# Reading a Binding Surface: Helices Against a CoiA-like Protein

The patch of target covered here is rich in positive charge. Lysines and arginines crowd it, greasy and aromatic side chains sit between them, and serines and a few acidic residues lie nearby. The target is the Competence protein CoiA-like protein, possibly one domain of it. The binder is a minibinder of 78 residues, whose helices 1 and 2 supply the contacts discussed below.

Target sequence: MAVAERERFYECEVKRRRVRATGGYEPFWKVKTIAEALEDNDTEFRCKSCGGAVKLFKRRSEDGPATHIEHKLKSDSEYCAEGLYFLKATDGRQPRPSSSPVH

Starting binder sequence: SKNELAIKALDKVEKLVEKLADSDDMAYMIMYEYYDGFEDLIEAKIAENPELSADEIVELIKKDIKAIVEKYKERKRN

Predicted starting complex, target first:
């Protein structure tokens, strides 16, 4: 386990608004690829699996990593079903939503 | 919460790296390679100083941040 691996997600949730039945608007989260989200100029993102905060890495060179997203918090990587450290764990831990979800 | 504080501090570290680096590409590589290390430092400082603001937490590790950025600047010059 000497190689530092990196999380790489290509889908996320983006925040949108919809009309409430009682009037006004309410936010909701819609799944998109990160490419679609960037094309649509979405600005609010979260992990589609756990709701946790994510960071965006845009491709800078042909040789570099593809545009993707990762969890901001290691705790989300440890307990999100799609988290790098969750997938590597051998202790039988159960996946769970982020304890600090993006609203 | 401590997680919200950590997120704010990490965002501030990214902005500081962007300011200190010679280029957007350098800032990107520093953050790509050192993000987990910055997170570990931040979380350790939050655990030791739970009352501090995100700005104060980042100040505690500012020398480490600058040292990492300077390492990349020296690599690029050679």
């Amino acid at each position: 386990m000497a190689v530092a691996e990196r999380e790489r997600f290509y889908e996320c949730e983006v925040k949108r608004r919809r009309v409430r039945a009682t009037g006004g608007y309410e936010p909701f989260w819609k799944v998109k690829t990160i490419a679609e989200a960037l094309e649509d100029n979405d600005t609010e993102f979260r992990c589609k699996s756990c709701g946790g905060a994510v960071k965006l890495f845009k491709r800078r060179s042909e040789d570099g990593p593809a545009t993707h997203i990762e969890h901001k918090l290691k705790s989300d990587s440890e307990y999100c079903a799609e988290g790098l450290y969750f997938l590597k764990a051998t202790d039988g831990r159960q996946p769970r939503p982020s304890s600090s979800p993006v609203h | 919460s401590k997680n919200e504080l950590a997120i704010k501090a990490l965002d501030k570290v990214e902005k500081l790296v962007e300011k200190l680096a010679d280029s957007d590409d350098m800032a990107y590589m520093i953050m790509y390679e050192y993000y987990d290390g910055f997170e570990d430092l931040i979380e350790a400082k939050i655990a030791e100083n739970p009352e501090l603001s995100a700005d104060e937490i980042v100040e505690l590790i500012k020398k480490d941040i600058k040292a990492i950025v300077e390492k990349y600047k020296e690599r690029k010059r050679n």

Every structure and every binding effect described here is calculated by computer, not measured at the bench.

Each step makes its replacements on the reference, meaning the best-predicted design so far. The starting design is the first reference, and its modelled placement on the target is too uncertain to assign contacts.

## 1. I7M and Y28W

Is the I7M, Y28W variant going to bind the target worse than the reference?

Yes, worse, by prediction, so the starting design stays the reference. I7M, in helix 1, swaps one greasy side chain for a more flexible one. Y28W, in helix 2, trades one aromatic for a larger one without the hydroxyl. Neither version has a dependable pose, so the contacts cannot explain the result.

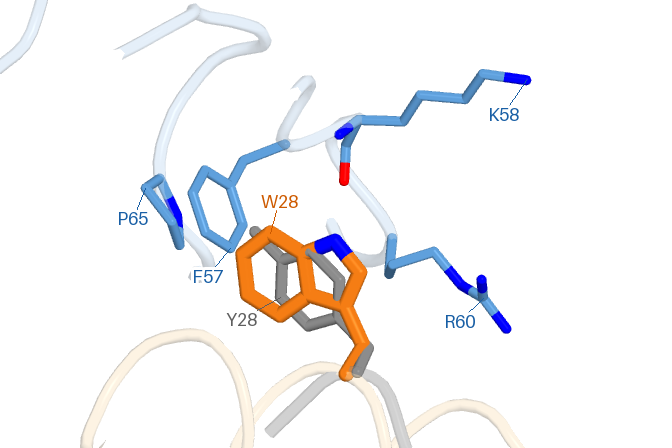
Close-up of Y28W, with the old side chain in gray, the new one in orange and target residues F57, K58, R60 and P65 in blue. Here and below, any dashes link polar atoms that lie close in one sampled model; the text goes by what most predictions agree on, which may be fewer bonds.

## 2. D25P and Y35T

Classify the D25P, Y35T variant as affinity-enhancing, affinity-reducing or neutral toward the target.

Affinity-reducing, the model predicts, and the reference is unchanged. Both positions are in helix 2. D25P removes a negative charge and Y35T removes an aromatic ring. Proline also tends to disturb helices, which may contribute, but with no reliable pose before or after, the cause stays open.

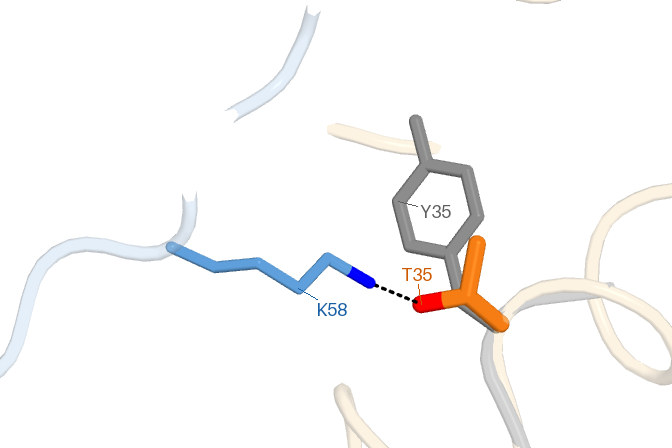
Close-up of Y35T, with the old binder laid onto the new pose and target residue K58 drawn.

## 3. Y32F and Y35R

Is Y32F with Y35R likely to make the binder stickier toward the target?

No, it is predicted to be less sticky, and both replacements are dropped. In helix 2, Y32F loses only a hydroxyl, while Y35R exchanges an aromatic for a positive charge. Facing so many lysines and arginines, an added arginine could plausibly be repelled. That is only an inference, as no trustworthy contacts exist for either version.

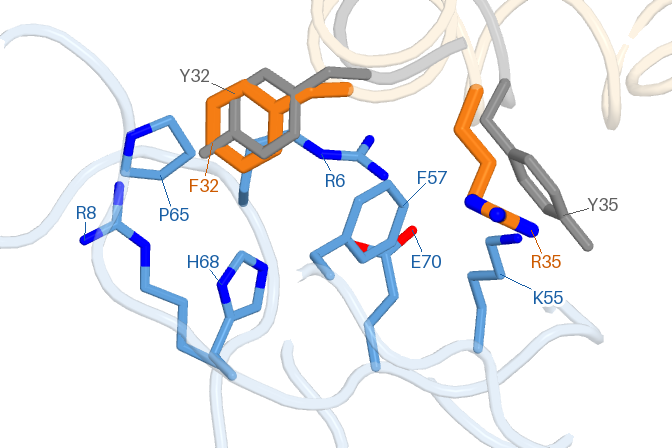
Close-up of Y32F and Y35R, with target residues R6, R8, K55, F57, P65, H68 and E70 drawn.

## 4. I7L and L10V

I hope you don't mind my asking, but do I7L and L10V reduce how well the binder holds onto the target?

Yes, the predicted hold is reduced, and the reference stays put. Both replacements are in helix 1 and keep the side chains greasy, altering only shape and size. The pose is unsettled on both sides of the comparison, so nothing in the contacts accounts for the loss.

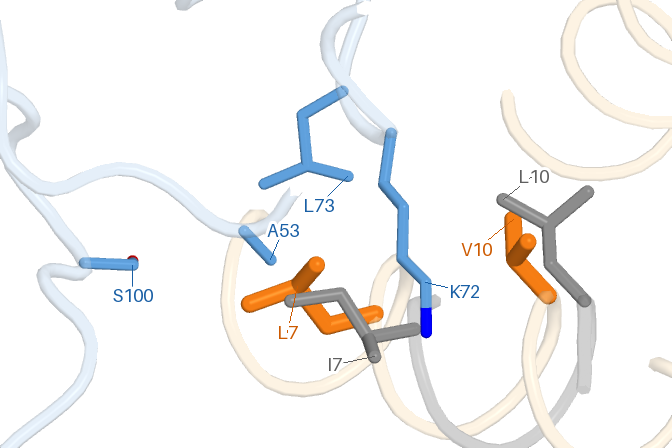
Close-up of I7L and L10V, with target residues A53, K72, L73 and S100 drawn.

## 5. Y35F

What verdict would you give Y35F for binding the target?

Favourable; predicted binding goes up, and F35 is carried forward in the new reference. This replacement stands alone, so the gain belongs to it. Y35 had no assignable contacts, whereas F35, in helix 2, lies against the target's K55, F57 and K72. Dropping the hydroxyl probably helps because the ring can rest on F57 and the greasy stretches of the lysines without a polar group to accommodate.

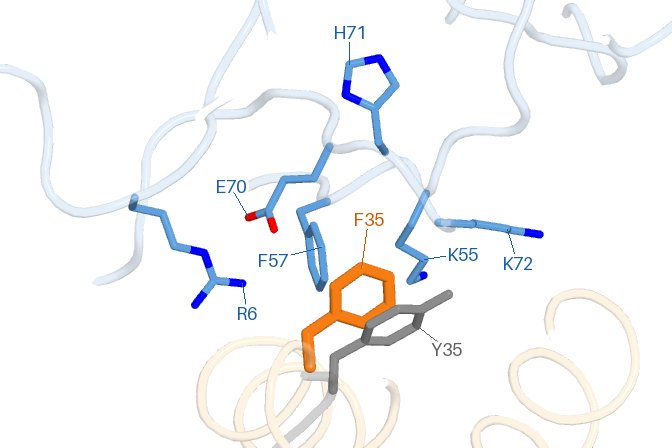
Close-up of Y35F, with target residues R6, K55, F57, E70, H71 and K72 drawn.

## 6. D24P and E39K

True or false: the D24P, E39K variant binds the target less tightly than the reference does.

True; it is predicted to bind far less tightly, and the reference is kept. In helix 2, D24 made only marginal contact with the target's R60, while E39 rested against K74. With P24 and K39 in place, the confident pose disappears. Proline's habit of disrupting helices is a likely contributor, though this pair does not separate the two effects.

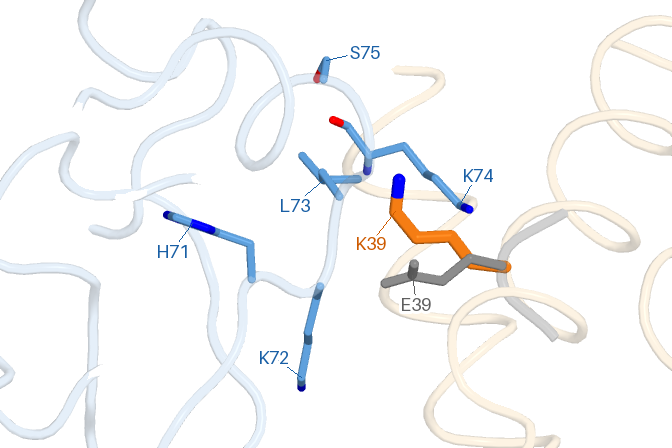
Close-up of E39K, with the variant laid onto the earlier design's pose and target residues H71, K72, L73, K74 and S75 drawn.

## 7. N3D and E39K

Is the N3D, E39K variant going to bind the target worse?

No, far better, according to the prediction, and D3 and K39 join the reference. In helix 1, D3 repeats what N3 did: it touches L73 and S100 and hydrogen-bonds to S99 and S100. In helix 2, E39 lay against K74; K39 instead hydrogen-bonds to the backbone of H71 and lies along K72. That new bond may help, although the two replacements arrive together. A contact between the binder's M29 and P65 is lost.

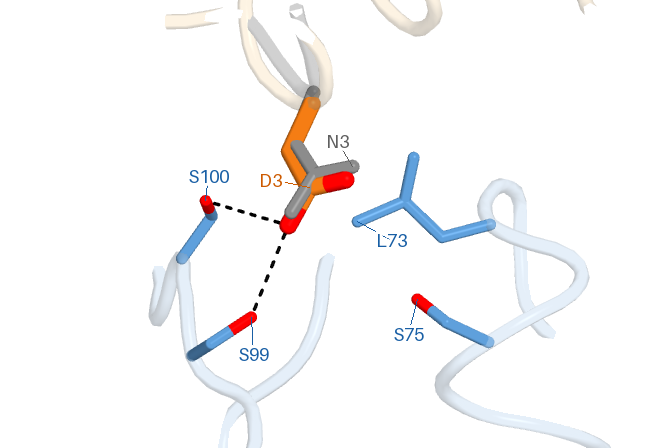
Close-up of N3D, with target residues L73, S75, S99 and S100 drawn.

## 8. E14L and F35L

Classify the E14L, F35L variant as affinity-enhancing, affinity-reducing or neutral toward the target.

Affinity-reducing, and strongly so in the prediction; the reference holds. In helix 1, E14 formed a salt bridge with the target's K55, and L14 can only lie against it. In helix 2, L35 keeps F57 and E70 but gives up K55 and K72. Y32 also loses its contacts with R6 and R8. New contacts from D36 to Y85 and from K39 to K74 and S77 do not compensate. Losing a charge pair and an aromatic ring together plausibly explains the drop.

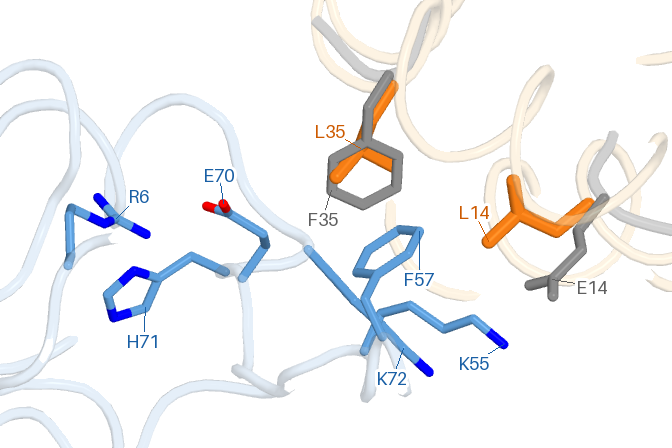
Close-up of F35L and E14L, with target residues R6, K55, F57, E70, H71 and K72 drawn.

## 9. K39E and E74K

Is K39E with E74K likely to make the binder stickier toward the target?

No, it is predicted to be much less sticky, and the reference keeps K39. E39 still touches K72 and adds the target's K74, but the hydrogen bond to the backbone of H71 is gone. The binder's own residue 74, in helix 3, has no steady contact in either form. The lost bond is therefore the clearest suspect, not a proven cause.

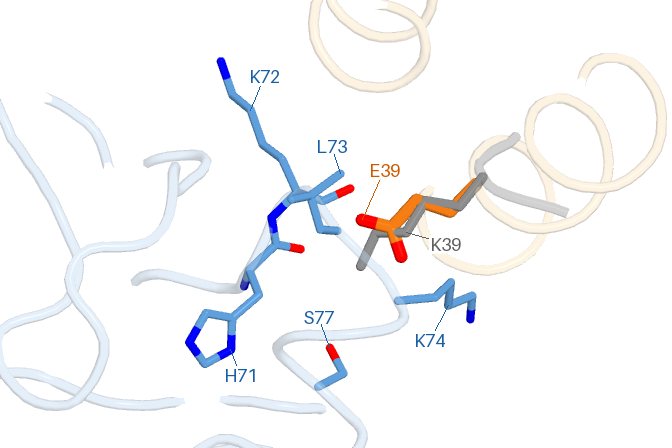
Close-up of K39E, with target residues H71, K72, L73, K74 and S77 drawn.

## 10. D36Y and E43V

I hope you don't mind my asking, but do D36Y and E43V reduce how well the binder holds onto the target?

No, the predicted hold becomes firmer, and Y36 and V43 enter the reference. Both are in helix 2. D36 had a hydrogen bond to Y85; Y36 instead lies against R6, E70 and L84 and hydrogen-bonds to E70 and the backbone of E7. V43 rests on K74, which E43 only grazed. Elsewhere, D3 trades its bond to S100 for one to S75, and F35 leaves E70. A larger side chain that is both aromatic and polar plausibly suits this mixed patch, but V43 may share the credit.

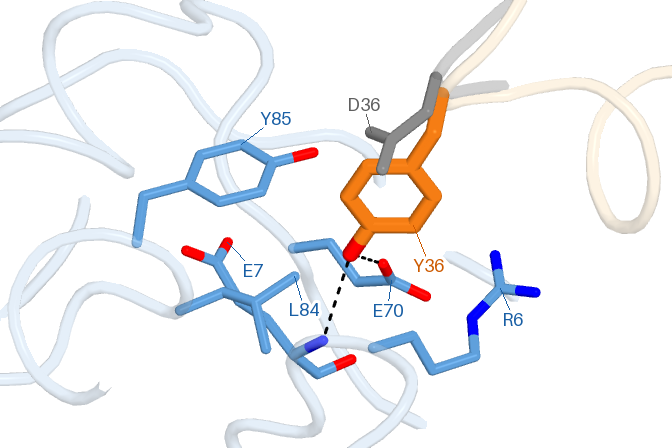
Close-up of D36Y, with target residues R6, E7, E70, L84 and Y85 drawn.

## 11. D3N and Y28W

What verdict would you give D3N with Y28W for binding the target?

Unfavourable; predicted binding falls sharply, and the reference stays. D3 lay against L73 and hydrogen-bonded to S75 and S99. Y28 touched F57, K58, R60 and P65 and hydrogen-bonded to the backbone of K58. Neither N3 nor W28 has a dependable pose. Tryptophan's bulk and missing hydroxyl may suit this pocket poorly, but the pair leaves the blame undivided.

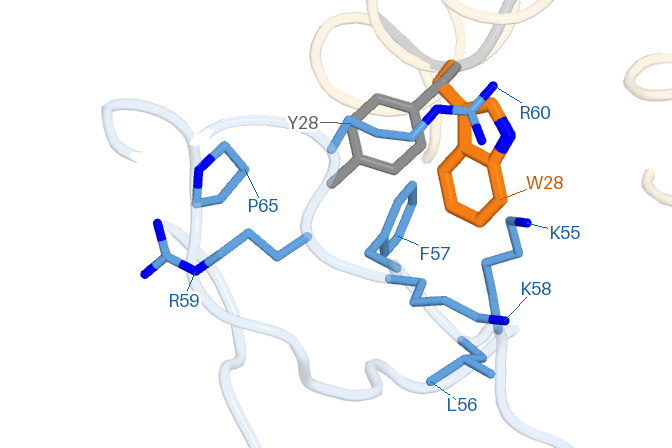
Close-up of Y28W, with the variant laid onto the earlier design's pose and target residues K55, L56, F57, K58, R59, R60 and P65 drawn.

## 12. I7F and D25E

True or false: the I7F, D25E variant binds the target less tightly than the reference does.

True; the prediction is for much weaker binding, so neither replacement is kept. In helix 1, I7 nestled against A53 and L73. In helix 2, D25 made a salt bridge with R60. The confident pose vanishes with F7 and E25. Phenylalanine may be too large beside A53, while E25 keeps the charge on a longer side chain; which matters more is unresolved.

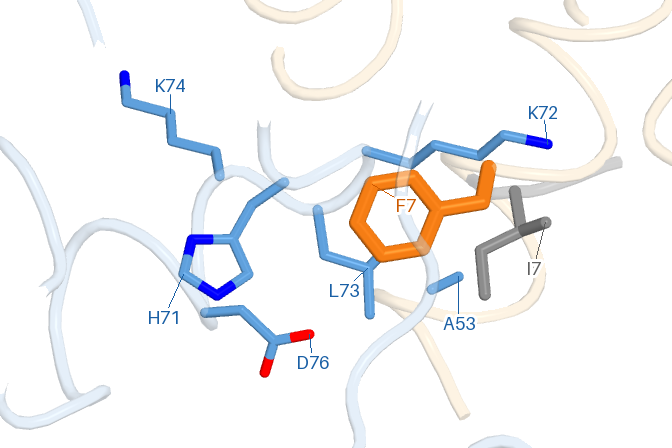
Close-up of I7F, with the variant laid onto the earlier design's pose and target residues A53, H71, K72, L73, K74 and D76 drawn.

## 13. E4D and E14Y

Is the E4D, E14Y variant going to bind the target worse?

Yes, far worse in the prediction, and the reference is retained. Both positions are in helix 1. D4 gains a hydrogen bond to S100, which E4 scarcely met. Y14 still lies against K55 but cannot keep E14's salt bridge. M29 and F35 pick up P65 and E70, without rescuing the design. The missing negative charge opposite K55 is a reasonable explanation.

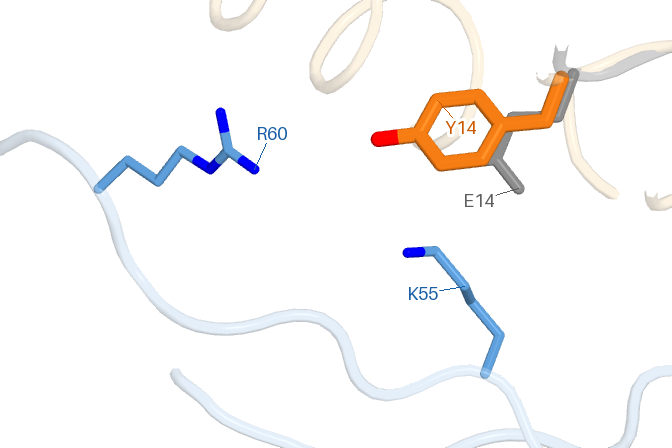
Close-up of E14Y, with target residues K55 and R60 drawn.

## 14. Y36W

Classify the Y36W variant as affinity-enhancing, affinity-reducing or neutral toward the target.

Affinity-reducing, the model predicts, and Y36 remains in the reference. This single replacement moves the contacts: W36 leaves R6, E70 and L84 for K74, S77 and Y85, and the hydrogen bonds to E70 and the backbone of E7 disappear. F35 gains E70 and K72, while D3 loses S75. The lost polar contacts, which relied on a tyrosine, probably outweigh the extra aromatic surface.

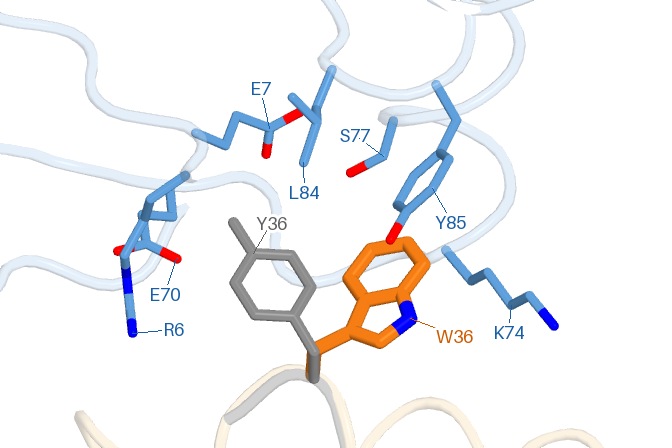
Close-up of Y36W, with target residues R6, E7, E70, K74, S77, L84 and Y85 drawn.

## 15. D40E

Is D40E likely to make the binder stickier toward the target?

No, it is predicted to be less sticky, and D40 stays. In helix 2, D40 formed a salt bridge with the target's K74; E40 touches K74 without one. The charge is identical, so the longer side chain seems to fit less well. Y36 also loses R6 and its bond to the backbone of E7, and D3 exchanges S75 for S100. New contacts from I7 to K72 and from F35 to E70 do not make up the difference.

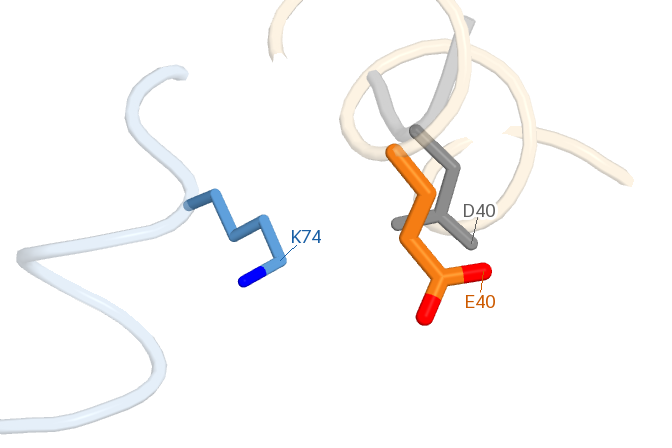
Close-up of D40E, with target residue K74 drawn.

## 16. Y28L and F35Y

I hope you don't mind my asking, but do Y28L and F35Y reduce how well the binder holds onto the target?

Yes, the predicted hold is greatly reduced, and the reference is unchanged. L28 keeps F57 and R60 but loses K58, P65 and the hydrogen bond to K58's backbone. Y35 retains K55 and F57 and adds E70. Y32's backbone also loses its hydrogen bond to R6, and small shifts occur around D3, I7 and M29. Leucine's lack of a ring and hydroxyl is a plausible cost, though F35Y may contribute too.

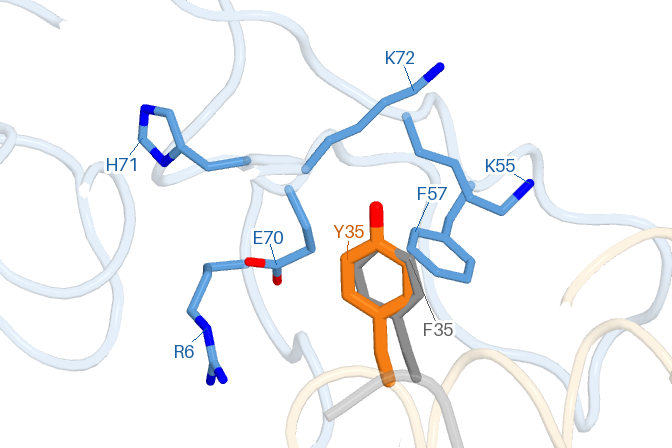
Close-up of F35Y, with target residues R6, K55, F57, E70, H71 and K72 drawn.

## The best design and what this target wants

The best-predicted design is the one reached in step 10, carrying N3D, Y35F, D36Y, E39K and E43V. It is predicted to bind far better than the starting design.

Final binder sequence: SKDELAIKALDKVEKLVEKLADSDDMAYMIMYEYFYGFKDLIVAKIAENPELSADEIVELIKKDIKAIVEKYKERKRN

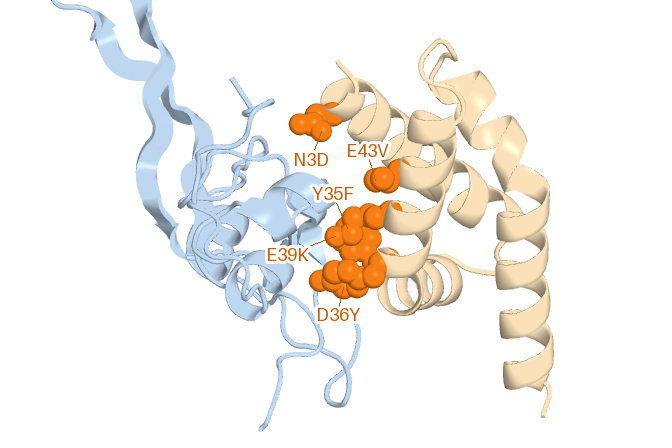
The whole final complex, with the target in pale blue, the binder in pale orange and the side chains that differ from the start as orange spheres.

The predictions favor a binder that answers the target's positive charge with well-placed acids. E14 pairs with K55, D25 with R60, D40 with K74, and D11 with K72, though D11 is never varied. Charge alone is not enough: D40E loses by itself, and D25E loses alongside I7F. Replacing E14 with a leucine or tyrosine also loses, each time in company.

Helix 2 needs aromatics of the right kind. Position 35 favors phenylalanine, the one replacement there shown to help alone; threonine, arginine, leucine and tyrosine all appear in losing pairs. Positions 28 and 36 favor tyrosine, whose ring and hydroxyl both find partners. Tryptophan loses alone at 36 and in pairs at 28. Y32 bridges R6, F57, P65, H68 and R8, and its one replacement, phenylalanine, also loses in a pair.

In helix 1, position 7 favors isoleucine against A53 and L73, as methionine, leucine and phenylalanine all sit in losing pairs. D3 suits the serines S75 and S99, but its own share of the gain is unproven. K39 shows that a lysine can work on a positive surface when it finds a backbone partner, here H71. V43 beside K74 is promising but never tested alone. Prolines at 24 and 25 are best avoided, with the caution that each was tried only alongside another replacement.